Client: The target is GspS, the type II secretion system pilot lipoprotein from Erwinia: MKKNSFIHRVIIAFSLTFIMTGCHHSRVNAPIATEQVEQLASLIAGGSYLRQQCAQTTLPDEQALTARALGLAEKRGWNTRAAEYKSLNLISMKKQQLIDEDPRLTEEKCRKLADSLLPFISGQ

The starting minibinder is: ESRRERLARVLSSPRGEIYILLLPEPERERLAGARSREEFEAAVRSFSDEEVERALRFIEFFSELA

Co-folded model of the target and the binder:
């Protein structure tokens, strides 16, 4: 019978969660929320630029890139409910505009952004 | 290597130019036009210690994606 085994597994898992290691993802020098949003907005803007200007049409759209960026933030223990996160998409759109306005050749921007964002692009 | 020297080295590397595009606008503007290691060192000397650490955390965020 498996019912008693399931209950023991739940109890053991619950007991293990009482051994708090603290908020493990907030390490020393964790950025403040405005800085977190700046970092995440840069990932979204770079990915959106690659999708729209660099023929990377297999990349997720901006909403999916945003969801992926928020997932990274949550894995780091960041509070994505903080008020600063309400500006995330606006800041990302402004950063994408700044990338587009930069005078470097589009091919150079595309190559360097792809190289820098490869782990984010690939879902790593 | 000092934190400022590290920042200047990373920004002057082949991959460093794209971090300049992605940094917050105040830092990006102060780095605009710099191309050589020496020009980046000069620009970074004008940063406060907090600004240096913030820029390094920004760059490290991208390197930690791997």
């Amino acid at each position: 019978m498996k019912k008693n085994s399931f209950i023991h597994r739940v109890i053991i898992a619950f007991s293990l969660t009482f051994i708090m290691t603290g908020c493990h993802h907030s390490r020393v020098n964790a950025p403040i929320a405005t800085e977190q949003v700046e970092q995440l907005a840069s990932l979204i803007a770079g990915g959106s630029y690659l999708r729209q200007q660099c023929a990377q049409t297999t990349l997720p759209d901006e909403q999916a890139l945003t969801a992926r960026a928020l997932g990274l933030a949550e894995k780091r223990g960041w509070n994505t409910r903080a008020a600063e996160y309400k500006s995330l998409n606006l800041i990302s759109m402004k950063k994408q505009q700044l990338i587009d306005e930069d005078p470097r050749l589009t091919e150079e921007k595309c190559r360097k952004l792809a190289d820098s964002l490869l782990p984010f692009i690939s879902g790593q | 290597e000092s934190r400022r020297e590290r920042l200047a080295r990373v920004l002057s590397s082949p991959r460093g130019e794209i971090y300049i595009l992605l940094l917050p606008e105040p830092e990006r503007e102060r780095l605009a036009g710099a191309r050589s290691r020496e020009e980046f060192e000069a620009a970074v000397r004008s940063f406060s210690d907090e600004e240096v650490e913030r820029a390094l955390r920004f760059i490290e965020f991208f390197s930690e994606l791997a």

Consultant: Every structure and every effect on binding discussed here is predicted by computation rather than measured.

Client: What does E17W/I18V/F61W do to the binder?

Consultant: The predicted effect is negative, so the starting sequence remains the working design. Binder Glu17 forms salt bridges with target Arg104 and Lys112, which tryptophan can lie against but cannot pair with by charge. The smaller Val18 keeps target Lys112 but loses Leu113 and Ser116, while Trp61 adds target Leu72 to Phe61's contacts. Lost charge pairing and packing may both matter, but the three mutations cannot be separated here.

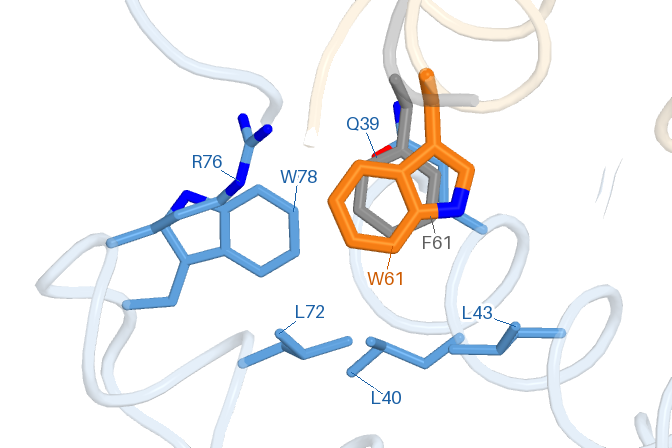
F61W beside target Gln39, Leu40, Leu43, Leu72, Arg76 and Trp78, with the old side chain gray, the new one orange and target residues blue. In every panel, a dashed line is a polar contact in that particular model; the description keeps to bonds found in a majority of the models.

Client: What about L23M?

Consultant: It is predicted to boost binding, and it joins the working design. In a binder loop, Leu23 has a backbone hydrogen bond to target Lys95, whereas Met23 only grazes that residue. Elsewhere, binder Arg15 gains a hydrogen bond to the backbone of target Asp115, and binder Leu22 meets target Ile99. The benefit may therefore be indirect, through how the neighboring helix settles.

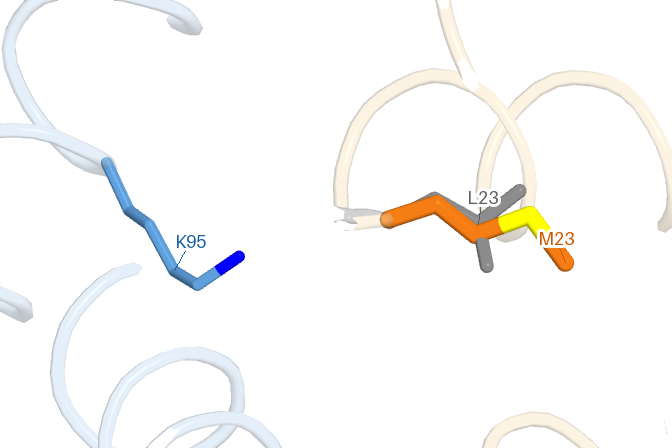
L23M beside target Lys95.

Client: And F61W on its own?

Consultant: That is predicted to be very damaging. Phe61, on the binder's fifth helix, nestles among target Gln39, Leu43, Leu72, Arg76 and Trp78. With tryptophan, the binder has no reliable placement on the target, so there are no new contacts to read. The larger ring may fit this pocket poorly, and Phe61 stays.

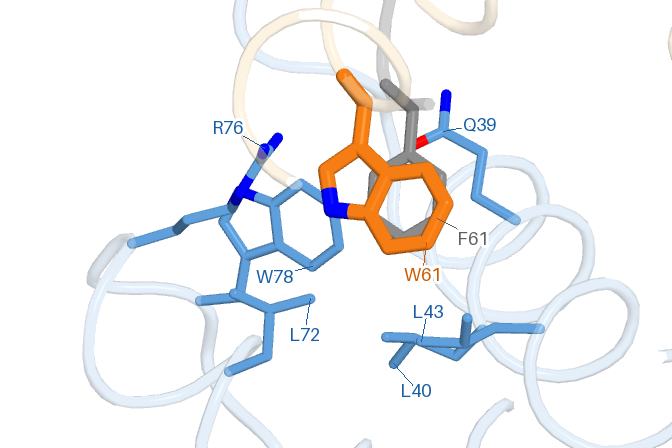
F61W overlaid on the earlier design's pose, with target Gln39, Leu40, Leu43, Leu72, Arg76 and Trp78.

Client: How does F61M compare with the working design?

Consultant: It is predicted to diminish binding sharply. Met61 gives up the pocket contacts and touches target Pro31 instead. Binder Phe58 also loses target Ser42, although binder Leu21 gains target Leu98. Hydrophobicity alone seems insufficient, perhaps because a flexible chain cannot fill the space as a flat ring does.

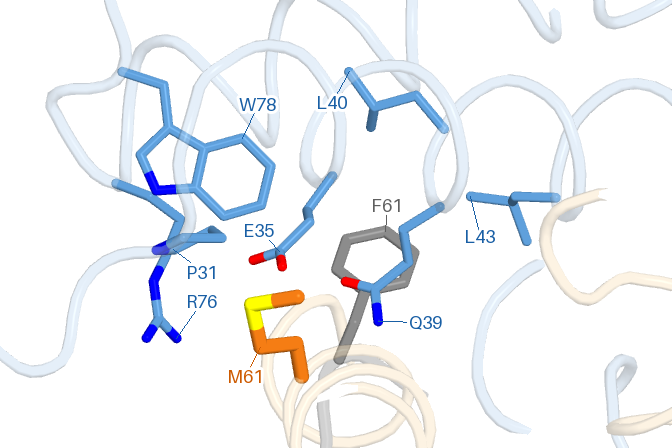
F61M with target Pro31, Gln39, Leu43, Arg76 and Trp78.

Client: What happens with E17W/M23E/E51Q?

Consultant: The predicted effect is strongly negative, and no dependable bound arrangement emerges. The mutant removes binder Glu17's salt bridges to target Arg104 and Lys112, puts a charge in place of Met23, and neutralizes Glu51, which has no lasting target contact. The salt bridges are plausible suspects, but no single mutation can be blamed.

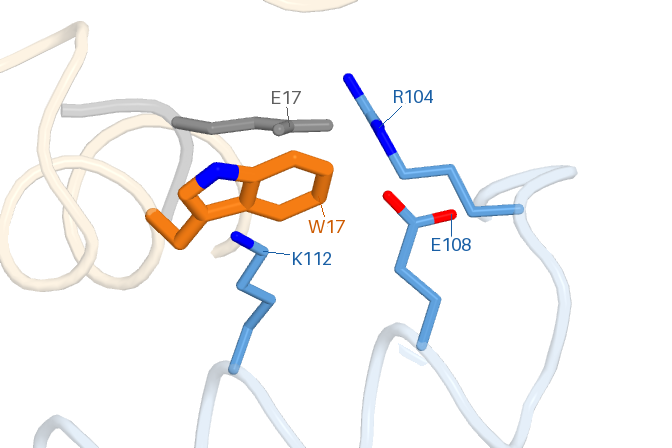
E17W near target Arg104, Glu108 and Lys112.

Client: And with E17R/R57L/F62L?

Consultant: This mutant is predicted to be severely damaging, with its position on the target unresolved. Arg17 would bring a positive charge toward target Arg104 and Lys112. Leu57 cannot keep binder Arg57's salt bridge to target Glu35, and Leu62 removes the ring resting on target Ser42, Leu43 and Leu117. Any of these could contribute.

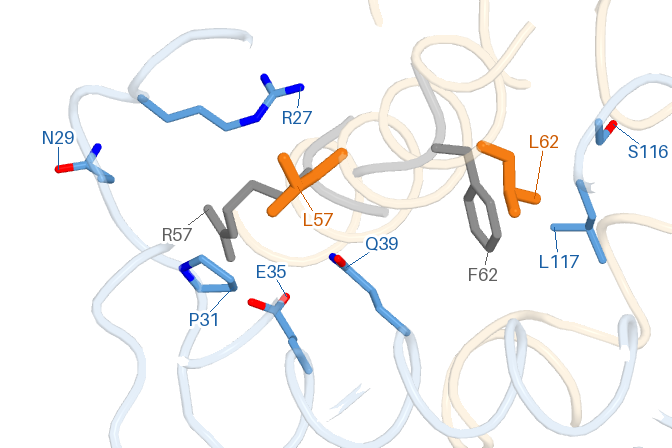
R57L/F62L with target Pro31, Glu35, Gln39, Ser116 and Leu117.

Client: What does R54W do?

Consultant: It is predicted to diminish binding greatly. On the fifth helix, both Arg54 and Trp54 lie against target Glu35, but the mutant loses binder Leu22's backbone hydrogen bond to target Ser42 and binder Phe58's packing there. A positive side chain probably suits the acidic neighbor better, and the bulky ring may disturb the surrounding fit. Arg54 is kept.

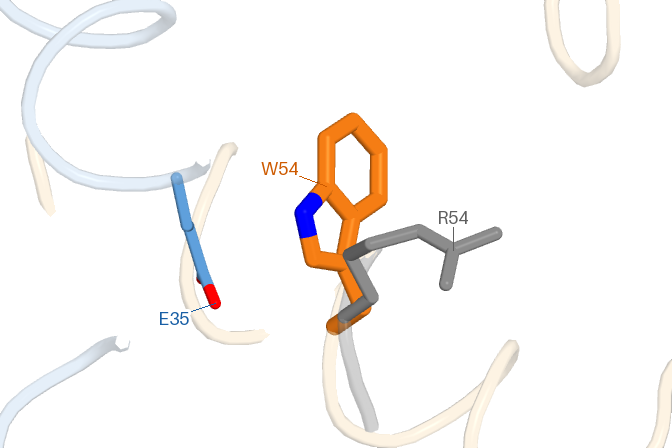
R54W beside target Glu35.

Client: What about A66L, at the binder's C-terminus?

Consultant: The predicted effect is negative, so alanine stays. Neither side chain holds a steady contact with the target, and the contacts do not explain the result.

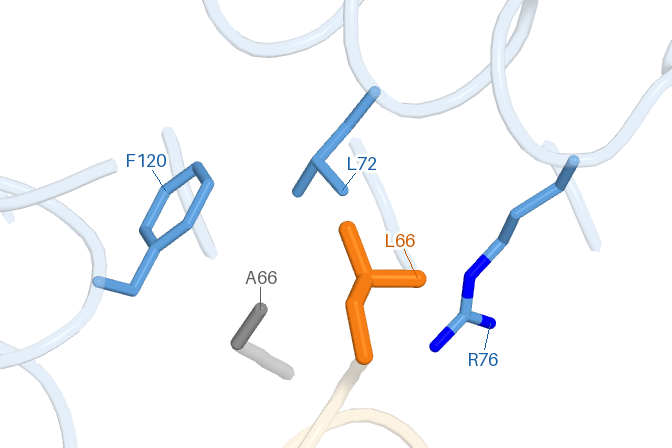
A66L with target Leu72, Arg76 and Phe120.

Client: How does R57N/L65F/A66L fare?

Consultant: It is predicted to be highly damaging, leaving no trustworthy model of the complex. In the working design, Arg57 touches target Pro31 and pairs with Glu35, while binder Leu65 brushes target Leu43, Leu72 and Phe120. The mutant removes that charge pair and enlarges the tail. A66L is already unfavorable alone, but the shares of the other two are unknown.

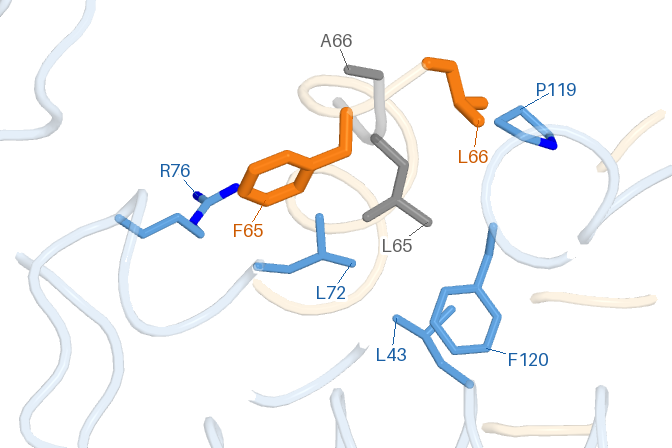
L65F/A66L with target Leu43, Leu72, Arg76, Pro119 and Phe120.

Client: And F61N?

Consultant: Its predicted effect is strongly negative. Asn61 touches target Pro31 and Gln39, leaving Leu43, Leu72, Arg76 and Trp78 behind. Contacts shift elsewhere too, with binder Arg15 and Leu22 losing their hydrogen bonds to target Asp115 and Ser42, respectively. A small polar amide is presumably a poor match for this largely hydrophobic pocket. Together with tryptophan and methionine, it suggests that phenylalanine's particular size and shape matter.

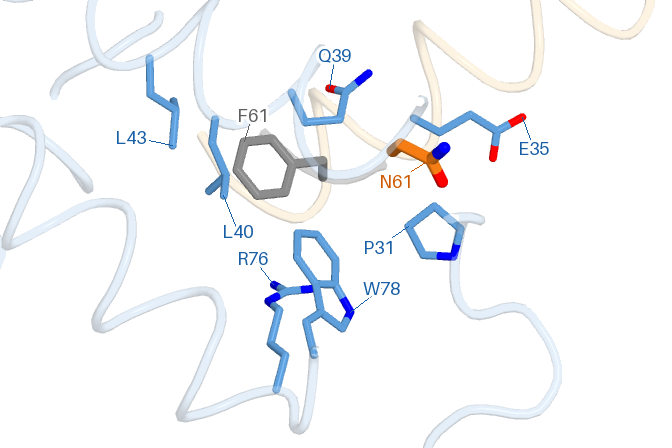
F61N with target Pro31, Gln39, Leu43, Arg76 and Trp78.

Client: What does R15K change?

Consultant: It is predicted to be tolerated, with essentially no difference, and the working design keeps arginine. Arg15, on the binder's second helix, hydrogen-bonds to the backbone of target Asp115, whereas Lys15 finds no consistent partner. That bond therefore appears dispensable.

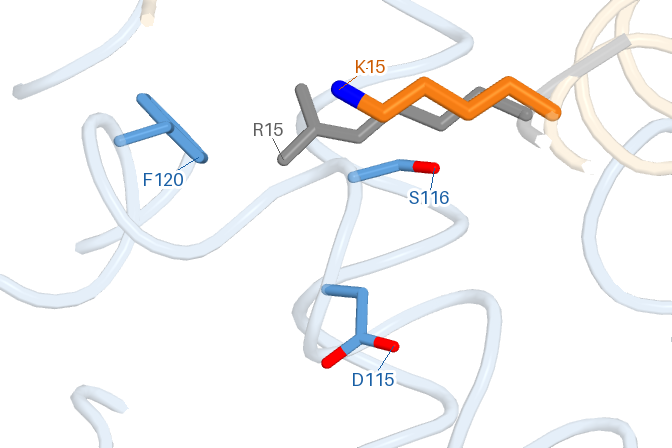
R15K near target Asp115, Ser116 and Phe120.

Client: And L21V, on the same helix?

Consultant: That is predicted to be advantageous and is carried forward. Leu21 contacts target Ile99 and Asp102, and Val21 keeps both while adding Leu98. Binder Pro14 gains a backbone hydrogen bond to target Lys112, and binder Arg15 now rests against target Asp115. In exchange, binder Leu22 loses its bond to target Ser42, and binder Glu64 swaps its salt bridge with target Arg76 for a backbone hydrogen bond. The shorter side chain may let the helix sit more snugly.

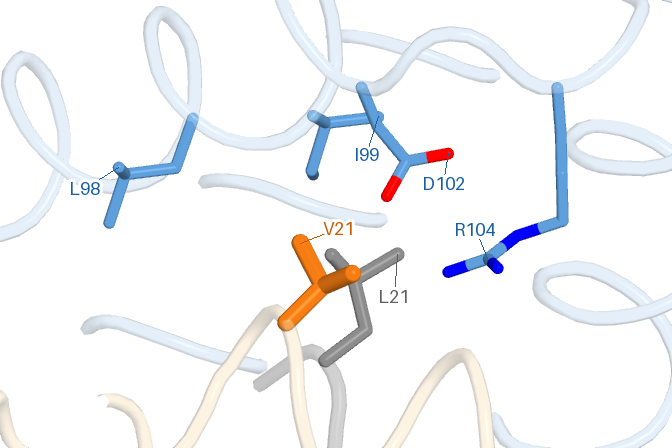
L21V with target Leu98, Ile99, Asp102 and Arg104.

Client: What does A66L do with Val21 in place?

Consultant: Here it is predicted to diminish binding substantially, and it is left out. Ala66 just grazes target Pro119. Leu66 packs against that proline, but binder Leu65 loses its own contact with it. The two leucines may compete for one surface, though contacts are also gained elsewhere, so the size of the effect is hard to explain.

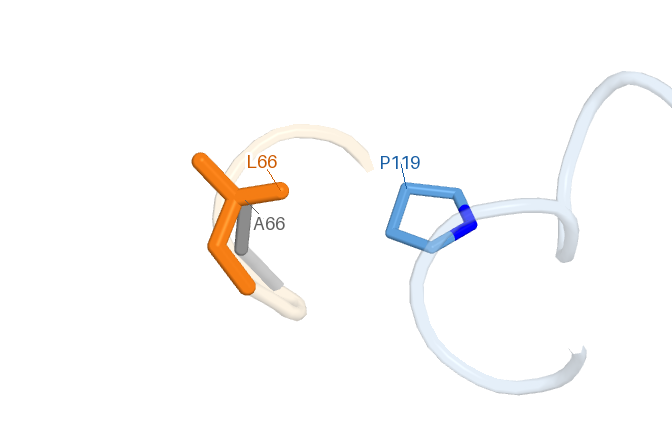
A66L beside target Pro119.

Client: What about E17D/R37P/E64N?

Consultant: The predicted effect is positive, and all three enter the working design. Asp17 preserves the salt bridges to target Arg104 and Lys112, adding a backbone hydrogen bond to the former and packing against the latter, though target Glu108's like charge remains close. Binder position 37, on the fourth helix, has no stable target contact either way, and Asn64 retains the backbone hydrogen bond to target Arg76. The shorter acid may fit the basic patch more closely, but its contribution is not isolated.

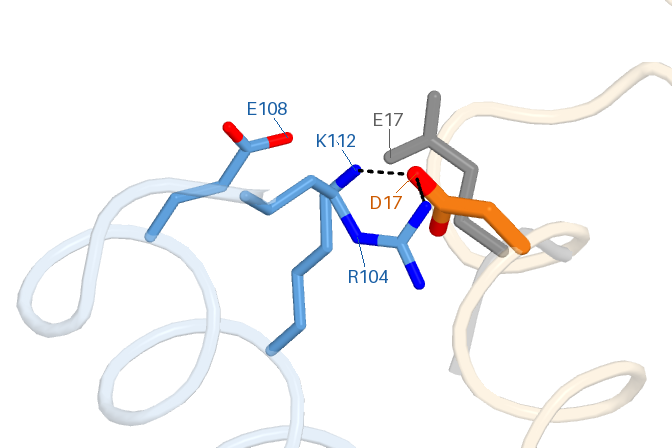
E17D near target Arg104, Glu108 and Lys112.

Client: How about R45E/I59V/L65P/A66P?

Consultant: This mutant is predicted to boost binding and becomes the working design. Binder positions 45 and 59 have no persistent target contact before or after. In the tail, Leu65 touches target Leu43 and Pro119, while Pro65 touches Pro119 and Phe120. Binder Pro66 replaces alanine's light touch on target Pro119 with packing against Leu72 and Phe120.

Nearby, binder Arg57, Phe58 and Phe61 gain target Pro31, Glu38 and Phe120, respectively, although binder Phe61 and Phe62 lose target Leu43. Prolines restrict the backbone and may hold the tail against this hydrophobic patch, but the credit belongs to the four mutations together.

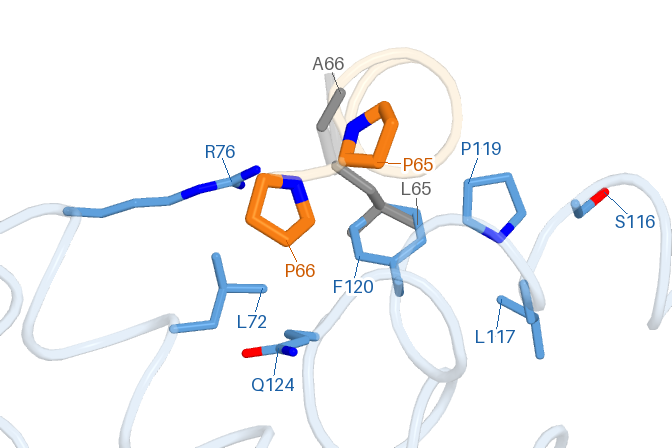
L65P/A66P with target Leu72, Arg76, Leu117, Pro119 and Phe120.

Client: And V10A?

Consultant: It is predicted to be damaging, so valine stays. Neither residue, on the binder's first helix, steadily contacts the target, yet binder Phe58 loses target Glu38. Valine may support the binder's own fold, though the contacts cannot establish that.

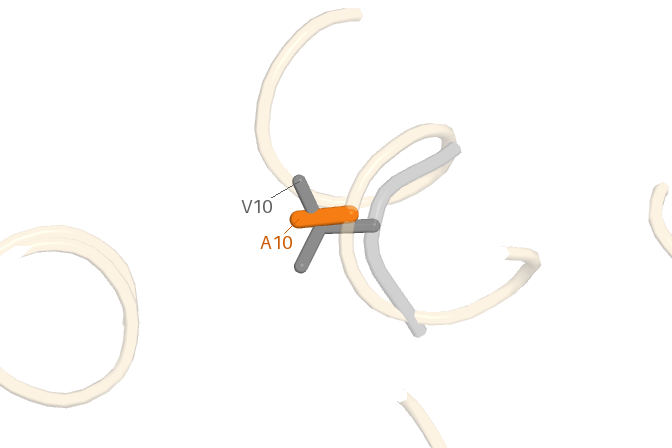
V10A, with no target residue close enough to be drawn.

Client: Which design is best overall?

Consultant: The one carrying E17D/L21V/L23M/R37P/R45E/I59V/E64N/L65P/A66P. Its predicted binding is far better than that of the starting design, and its interface is modelled with confidence. Its sequence is: ESRRERLARVLSSPRGDIYIVLMPEPERERLAGARSPEEFEAAVESFSDEEVERALRFVEFFSNPP

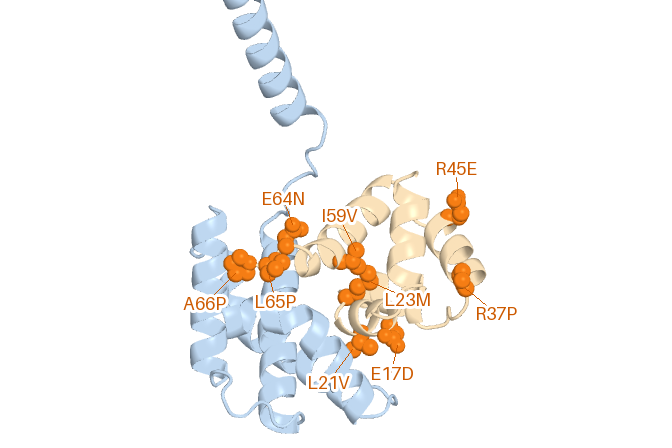
The final complex, with the target pale blue, the binder pale orange and side chains that differ from the start as orange spheres.

Client: So what does this target want from a binder?

Consultant: Along the binder's second helix, the predictions favor an acid at position 17, aspartate in the best design, facing target Arg104 and Lys112. Beside it they favor aliphatic side chains: Ile18 against target Lys112 and Leu113, a compact Val21 against target Leu98 and Ile99, and Leu22 against target Ser42 and Ile99. Methionine is preferred to leucine at binder position 23, apparently indirectly.

On the fifth helix, they favor arginines at 54 and 57 near target Glu35, and phenylalanines at 58, 61 and 62. The evidence is clearest for Phe61, in the pocket lined by target Leu72, Arg76 and Trp78, while the case for Phe58 rests on contacts alone. The favored tail has prolines at 65 and 66 over target Leu72, Pro119 and Phe120, though these arrive with other mutations.

In the binder, the predictions argue against tryptophan, methionine or asparagine at 61, tryptophan at 54, leucine at 66 and alanine at 10. Less certainly, since the evidence comes only from combined mutations, they also argue against giving up the negative charge at 17 or the positive charge at 57.